# Nanobody mutations against a death-on-curing family toxin

The target is a bacterial type II toxin-antitoxin system death-on-curing family toxin.

Target sequence: MLSLHLGGAAGLRDKGALDSALAQPSMSFGGQDLYPTLIDKAAALGFSLISNHPFIDGNKRIGHAVMVIFLKLNGMDIEAPMDEQERLILSVAAGETGRDAFKCMAERA

Starting nanobody, numbered sequentially along the chain: EVQLVESGGGTVQPGGSLRLSCEVSGTSFVPLRMGWDRQAPGKQRELVATISLFGITKYADSVKGRFAISRDKDKNTVYLEMNNLKPEDTAVYYCDVVILDGDTVTVTESWGQGTQVTVSS

Predicted structure:
């Protein structure tokens, strides 16, 4: 069994907040996917984990790590340093950075 | 921690069909990727099919058009429908899941114990 501990001292704070974060990437509005691409869904997952604070500690790091792992599981690697990736996730969360800049950072092939 | 229960293997003739299932159970987990590996005797384990949390599927070239992966979101169960089976599909098939365990905040990849699929005349 392979495992990777992501941080956080004591685990889950709010299971409902976790469940809500998992639902966000599949949301639609007016019949349109809010997050239509794999990268959009990964960013939404990471952002929602950060925003919803489901863990007692480390939500920012955990949400970022989950986004990166999800992308790798689907054949995508991010080509930027970790602290820049974190900054961009938070910028997307704050509505400051366009998805196009984040998408370029995440794409490799 | 999660538990994986595989079923549906067996022996069939060439051209036959089987449906494998893998039920993933546990508390407070996120199935980031679910799928199936296989290993034939003397060969390396190979990834057969995967399905993401959001339904995105991928297949090994050797099974495209014959195998279909699907999942039941409500039960955290993944299925592999195997059609037009060939002797070359004979292998032990392993459920292969990657989860986020919410209680330990750990991403783990876990495999089932395996189920034998034998295609012989």

Every structure and binding effect described here is computed, not measured.

## L100H

In this binder, L100H is predicted to reduce binding sharply. The original CDR3 leucine only grazes the target's Leu6, Phe55 and Val66, and the histidine variant has no reliable pose. Those neighbours are all hydrophobic, so a polar ring probably suits them poorly.

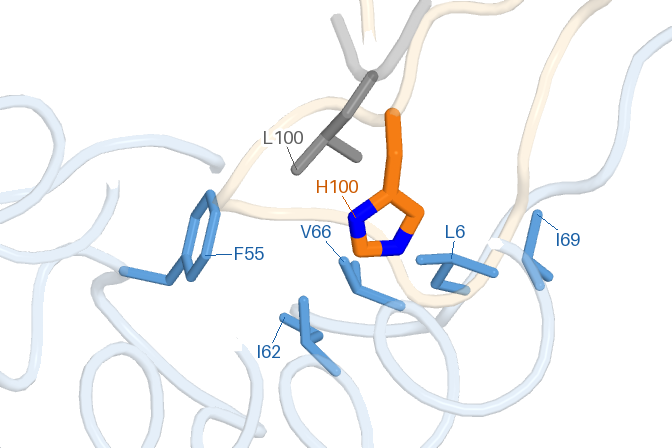
L100H overlaid on the earlier pose near target Leu6, Phe55 and Val66, with the old side chain gray, the new one orange and target residues blue. In every panel, a dashed line is a polar contact in that particular model; the text goes by what most predictions agree on, which may be fewer bonds.

## T108V

Under the T108V variant, predicted interaction with the target is essentially unaffected. The CDR3 threonine packs against target Ser3, while valine only brushes Leu2 and Ser3. Binder Gly102 also loses its backbone hydrogen bond to target Leu12, apparently at little cost. Thr108 stays.

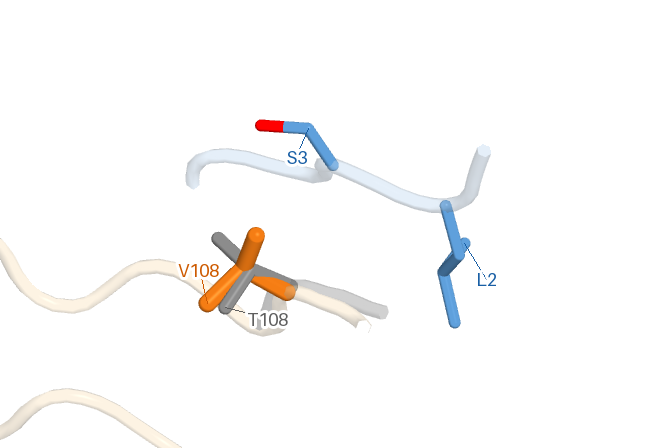
T108V beside target Leu2 and Ser3.

## D103V+E109M

With D103V+E109M, the binder is expected to hold the target more loosely. In CDR3, Asp103 starts with marginal contact to target Gly11 and Leu12, and Glu109 pairs backbone to backbone with Leu2. The variant cannot be placed confidently, so neither mutation can be singled out. Both are dropped.

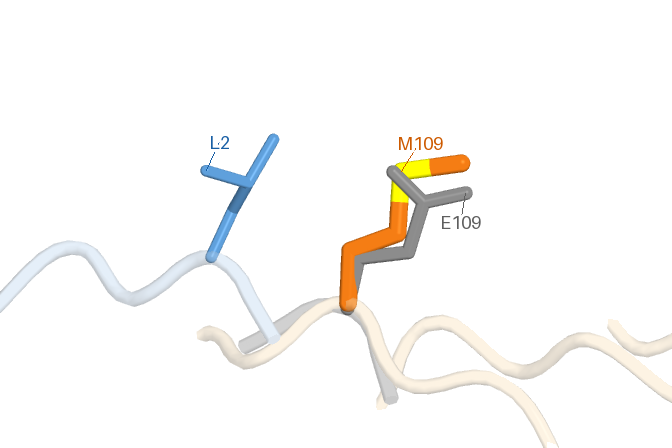
E109M next to target Leu2.

## F54R

F54R reduces predicted binding severely. Phe54 in CDR2 rests against the target's Pro25, Lys41 and Phe70, whereas arginine yields no dependable pose. A long, positive side chain is plausibly a poor match for two nonpolar rings and a lysine.

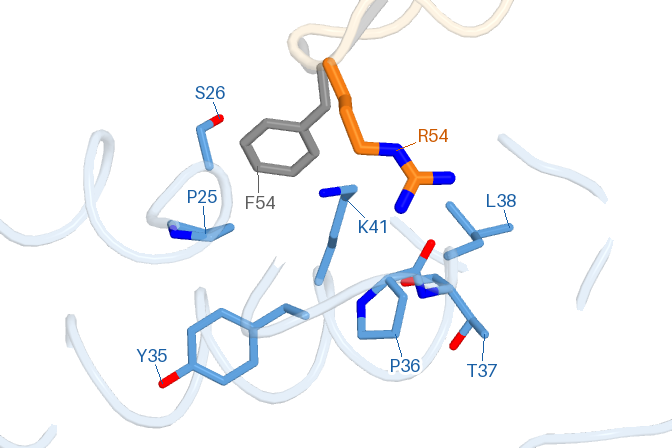
F54R overlaid on the earlier pose, near target Pro25, Leu38 and Lys41.

## L32F

Under L32F, the modelled interaction is disfavoured. Leu32 in CDR1 lightly touches target Val66, Ile69, Phe70 and Leu73, and the phenylalanine variant settles into no convincing pose. Both side chains are hydrophobic, which suggests a problem of size or shape.

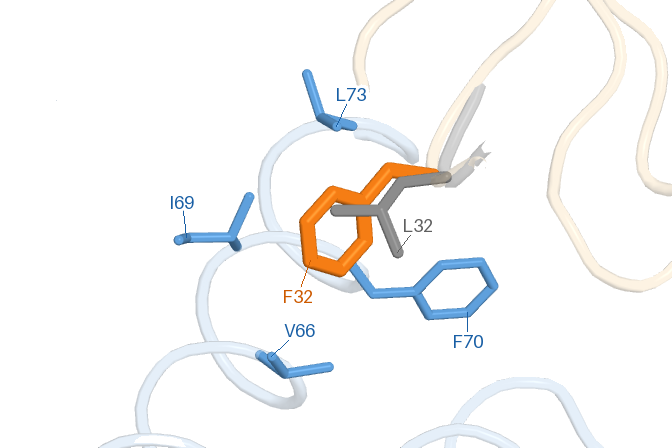
L32F facing target Val66, Ile69, Phe70 and Leu73.

## V30T+S52D

The V30T+S52D design is predicted to bind more tightly and becomes the best design so far. In CDR1, Thr30 keeps valine's contact with target Leu22 but not Leu18. In CDR2, Asp52 packs on target Phe70 as serine does.

Binder Ile56 also gains contact with target Lys41, while Gly102 loses its backbone bond to Leu12. These shifts do not clearly explain the gain, and neither mutation is tested alone.

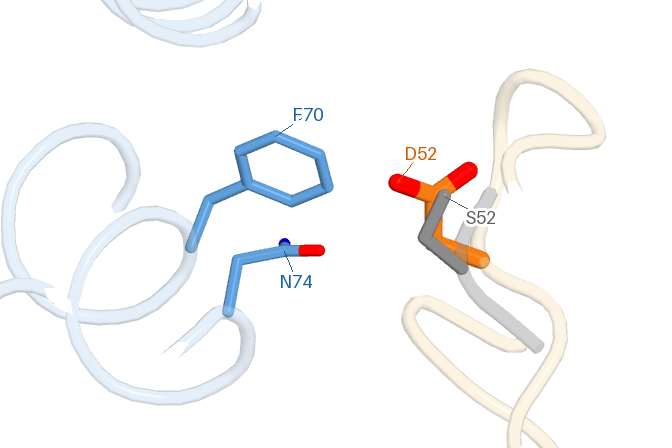
S52D beside target Phe70 and Asn74.

## E109P

In this binder, E109P is predicted to cut binding drastically. The backbone of Glu109 hydrogen-bonds to target Leu2, and with proline there is no trustworthy pose. Proline lacks an amide hydrogen and restricts the backbone, so it probably disrupts pairing with the target's strand.

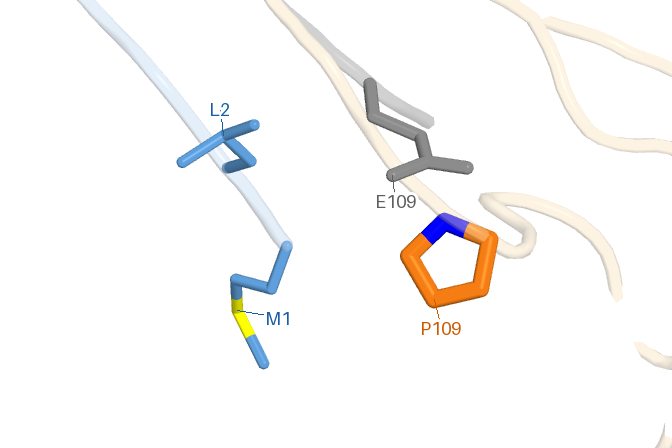
E109P overlaid on the earlier pose beside target Met1 and Leu2.

## F54A

With F54A, predicted interaction is favoured, making this the best design so far. Alanine still contacts target Pro25, Lys41 and Phe70, and the neighbouring binder Leu53 now packs on Pro25 and Phe70 too. Framework Trp111 loses contact with target Met1.

Removing the ring may let CDR2 sit closer. Together with the arginine result, this points to a site that prefers something small and nonpolar.

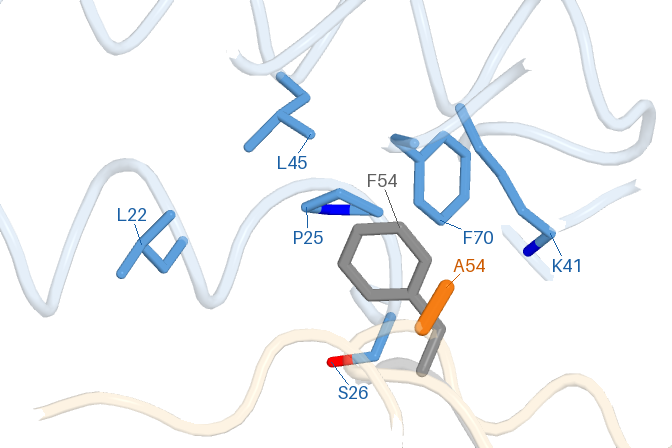
F54A among target Pro25, Lys41 and Phe70.

## T30S+E109R

Adding T30S+E109R gives tighter computed binding, and this is now the best design so far. Ser30 gives up threonine's packing on target Leu22 and has no stable contact. Arg109 preserves the backbone bond to target Leu2, even with the charge reversed.

Binder Thr108 and Trp111 both gain contact with target Met1, while Thr106 loses its packing on His5. Better seating at the end of the target's strand may help, but the credit belongs to the pair.

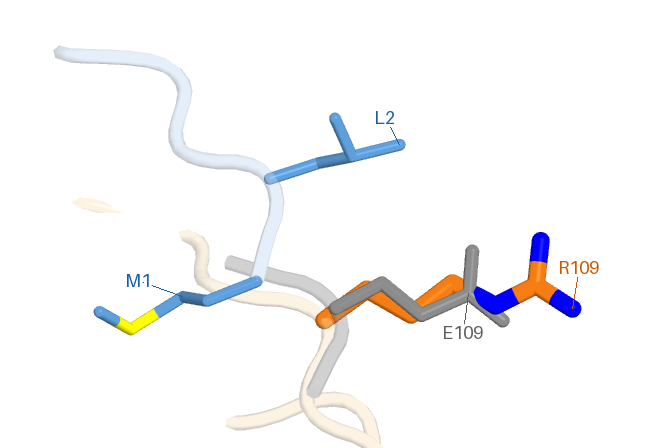
E109R alongside target Met1 and Leu2.

## S28A

S28A makes no real difference to predicted binding. Ser28 in CDR1 has a backbone-mediated hydrogen bond with target Lys15, which alanine merely grazes, and binder Thr106 regains packing on target His5. The Lys15 bond seems dispensable, though the design keeps Ser28.

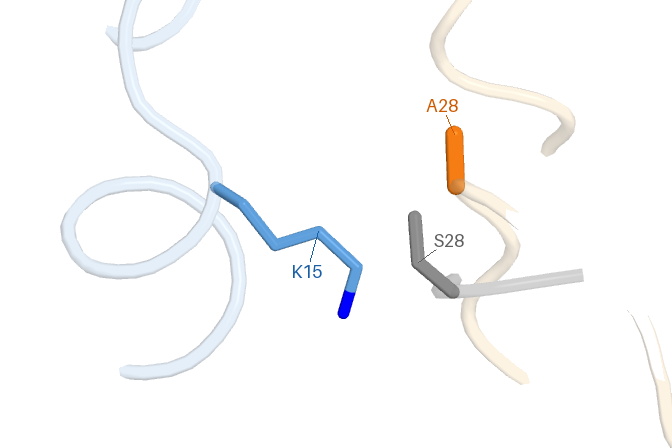
S28A near target Lys15, with the old binder overlaid on the new pose.

## T106Q

Under T106Q, the modelled interaction is about the same. Thr106 in CDR3 skims target Ser3, Leu4 and His5, while the longer glutamine hydrogen-bonds to Ser3 and His5 and packs on His5.

Binder Thr108 trades packing on target Met1 for Ser3, and Thr104 loses its backbone bond to His5. The gains and losses may simply cancel, and Thr106 is retained.

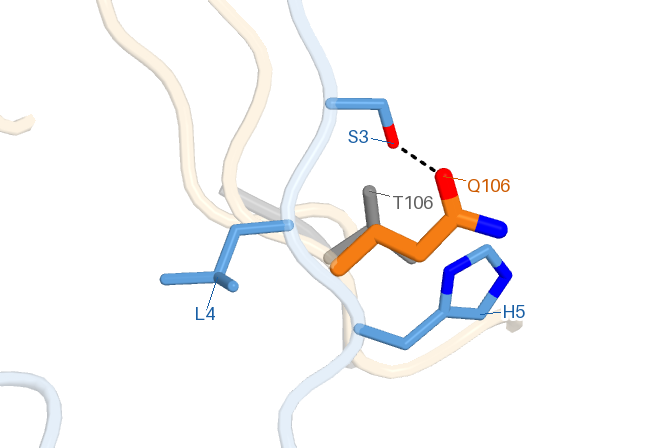
T106Q along target Ser3, Leu4 and His5.

## V105T

With V105T, the binder is expected to hold on about as well as the best design so far. This CDR3 threonine keeps valine's backbone bond to target Leu6 and its packing on Phe55 and Ile62. It swaps contact with Gly11 for a hydrogen bond to the Gly7 backbone. A similar shape and a partner for the hydroxyl probably explain the tolerance. Val105 stays.

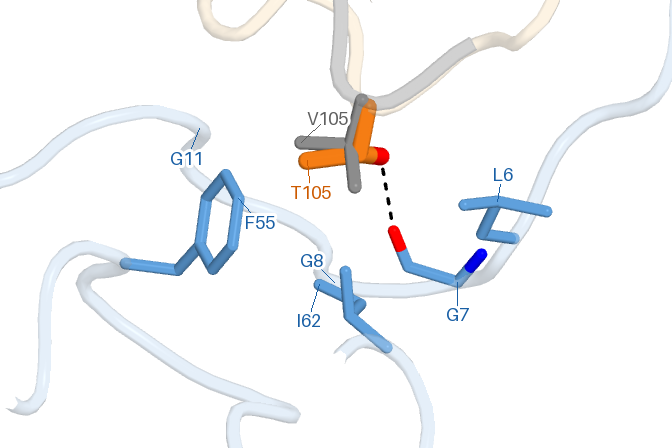
V105T among target Leu6, Gly7, Gly11, Phe55 and Ile62.

## D52N+D103T

In this binder, D52N+D103T lowers predicted binding. By this stage Asp52 both packs on target Phe70 and hydrogen-bonds to Asn74. Asparagine keeps these contacts and adds packing on Asn74, while Thr103, like the aspartate it replaces, hardly touches target Gly11 and Leu12.

Binder Ile56 gains target Leu38, but Ala54 loses Phe70. That loss or the removal of negative charge could matter, though the contacts give no clear answer. Both aspartates stay.

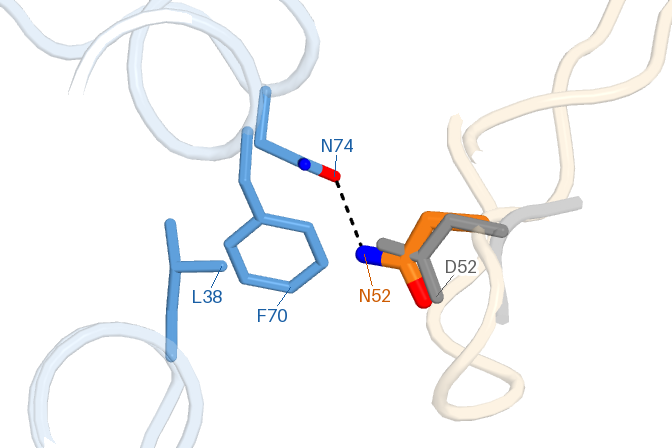
D52N near target Leu38, Phe70 and Asn74.

## G102L+V107I

Under G102L+V107I, predicted interaction is disfavoured. In CDR3, Leu102 packs on target Phe55, which glycine only brushes. Ile107 keeps contact with target Ile69 and reaches Ala65 and Val66, but loses valine's packing on Leu6 and its backbone bond to Leu4.

Binder Phe29 gains target Leu22 and Phe55, while Leu53 leaves Pro25 and Phe70 and Val105 leaves Gly11. The added bulk may shift the whole binder, although either mutation could be responsible. Neither is kept.

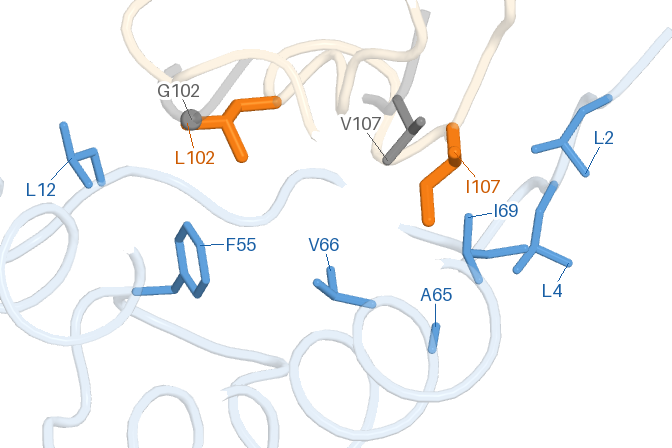
G102L+V107I with target Leu4, Phe55, Ala65, Val66 and Ile69.

## D103Y+T106R

The D103Y+T106R design is predicted to bind much like the best design so far. Both CDR3 positions go from glancing contact to firmer packing: Tyr103 lies on target Leu12, and Arg106 lies on Leu4 and His5 and hydrogen-bonds to Ser3. As with Gln106, extra contacts bring no clear gain, so the pair is not carried forward.

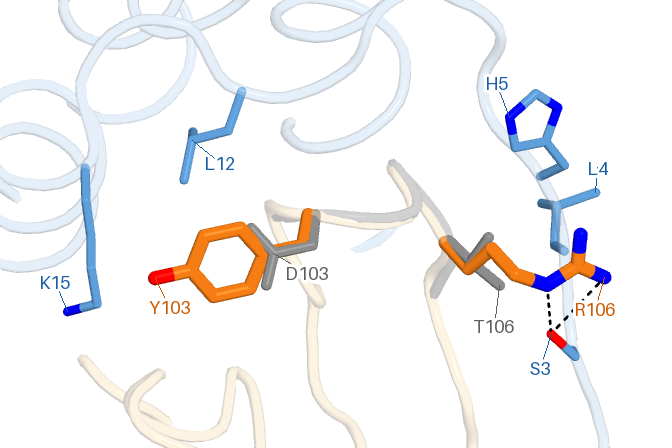
D103Y+T106R beside target Ser3, Leu4, His5 and Leu12.

## A54H

In this binder, A54H causes a large drop in predicted binding. Histidine keeps alanine's contacts with target Pro25 and Phe70, adds Ser26 and hydrogen-bonds to the Leu22 backbone. However, it loses Lys41, and binder Leu53 comes off Pro25. A bulky polar ring likely disturbs the close fit that alanine allows, which agrees with the phenylalanine and arginine results.

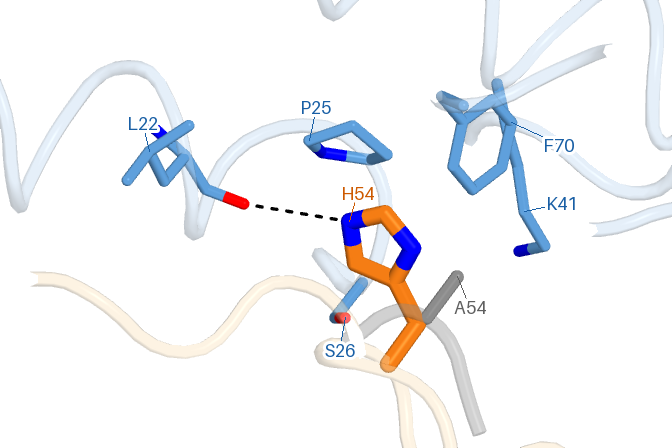
A54H among target Leu22, Pro25, Ser26, Lys41 and Phe70.

## What this target wants from a binder

The best design overall carries V30S+S52D+F54A+E109R. Its predicted binding is far better than that of the start, with moderate confidence in the modelled interface.

Final sequence: EVQLVESGGGTVQPGGSLRLSCEVSGTSFSPLRMGWDRQAPGKQRELVATIDLAGITKYADSVKGRFAISRDKDKNTVYLEMNNLKPEDTAVYYCDVVILDGDTVTVTRSWGQGTQVTVSS

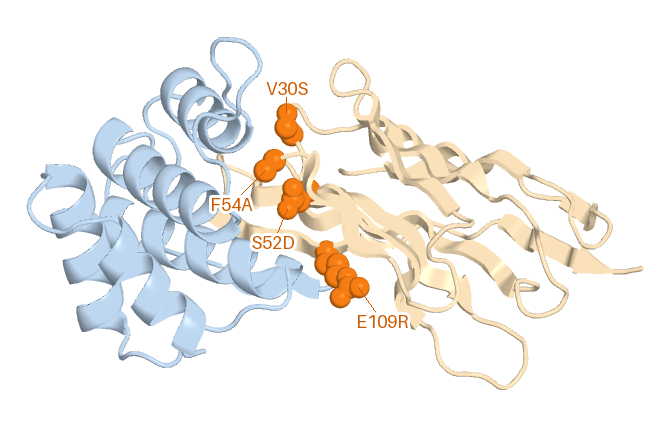
The final complex, with the target pale blue, the binder pale orange and the mutated side chains as orange spheres.

The predictions favour a CDR3 that runs along the target's N-terminal strand, with binder Val105, Val107 and Arg109 pairing through their backbones with target Leu6, Leu4 and Leu2. Position 105 suits a compact branched side chain, either valine or threonine. Valine is the safer choice at 107, and 109 needs a backbone free to pair. Extra hydrogen bonds from 106 offer no evident benefit.

On the target's helices, the models favour a small nonpolar residue at binder position 54, with Leu53 beside it packing on target Pro25 and Phe70. Binder Asp52 meets target Phe70 and Asn74, Arg33 and Val98 cover Leu73, and Phe29 rests on Leu12, Lys15 and Leu18. Ser30, Asp52 and Arg109 are supported only as parts of paired mutations.

The predictions argue against arginine or histidine at 54, proline at 109, and enlarging 102 and 107 together. They also favour keeping leucine at 32 and 100, where phenylalanine and histidine respectively are costly even though the original contacts look slight.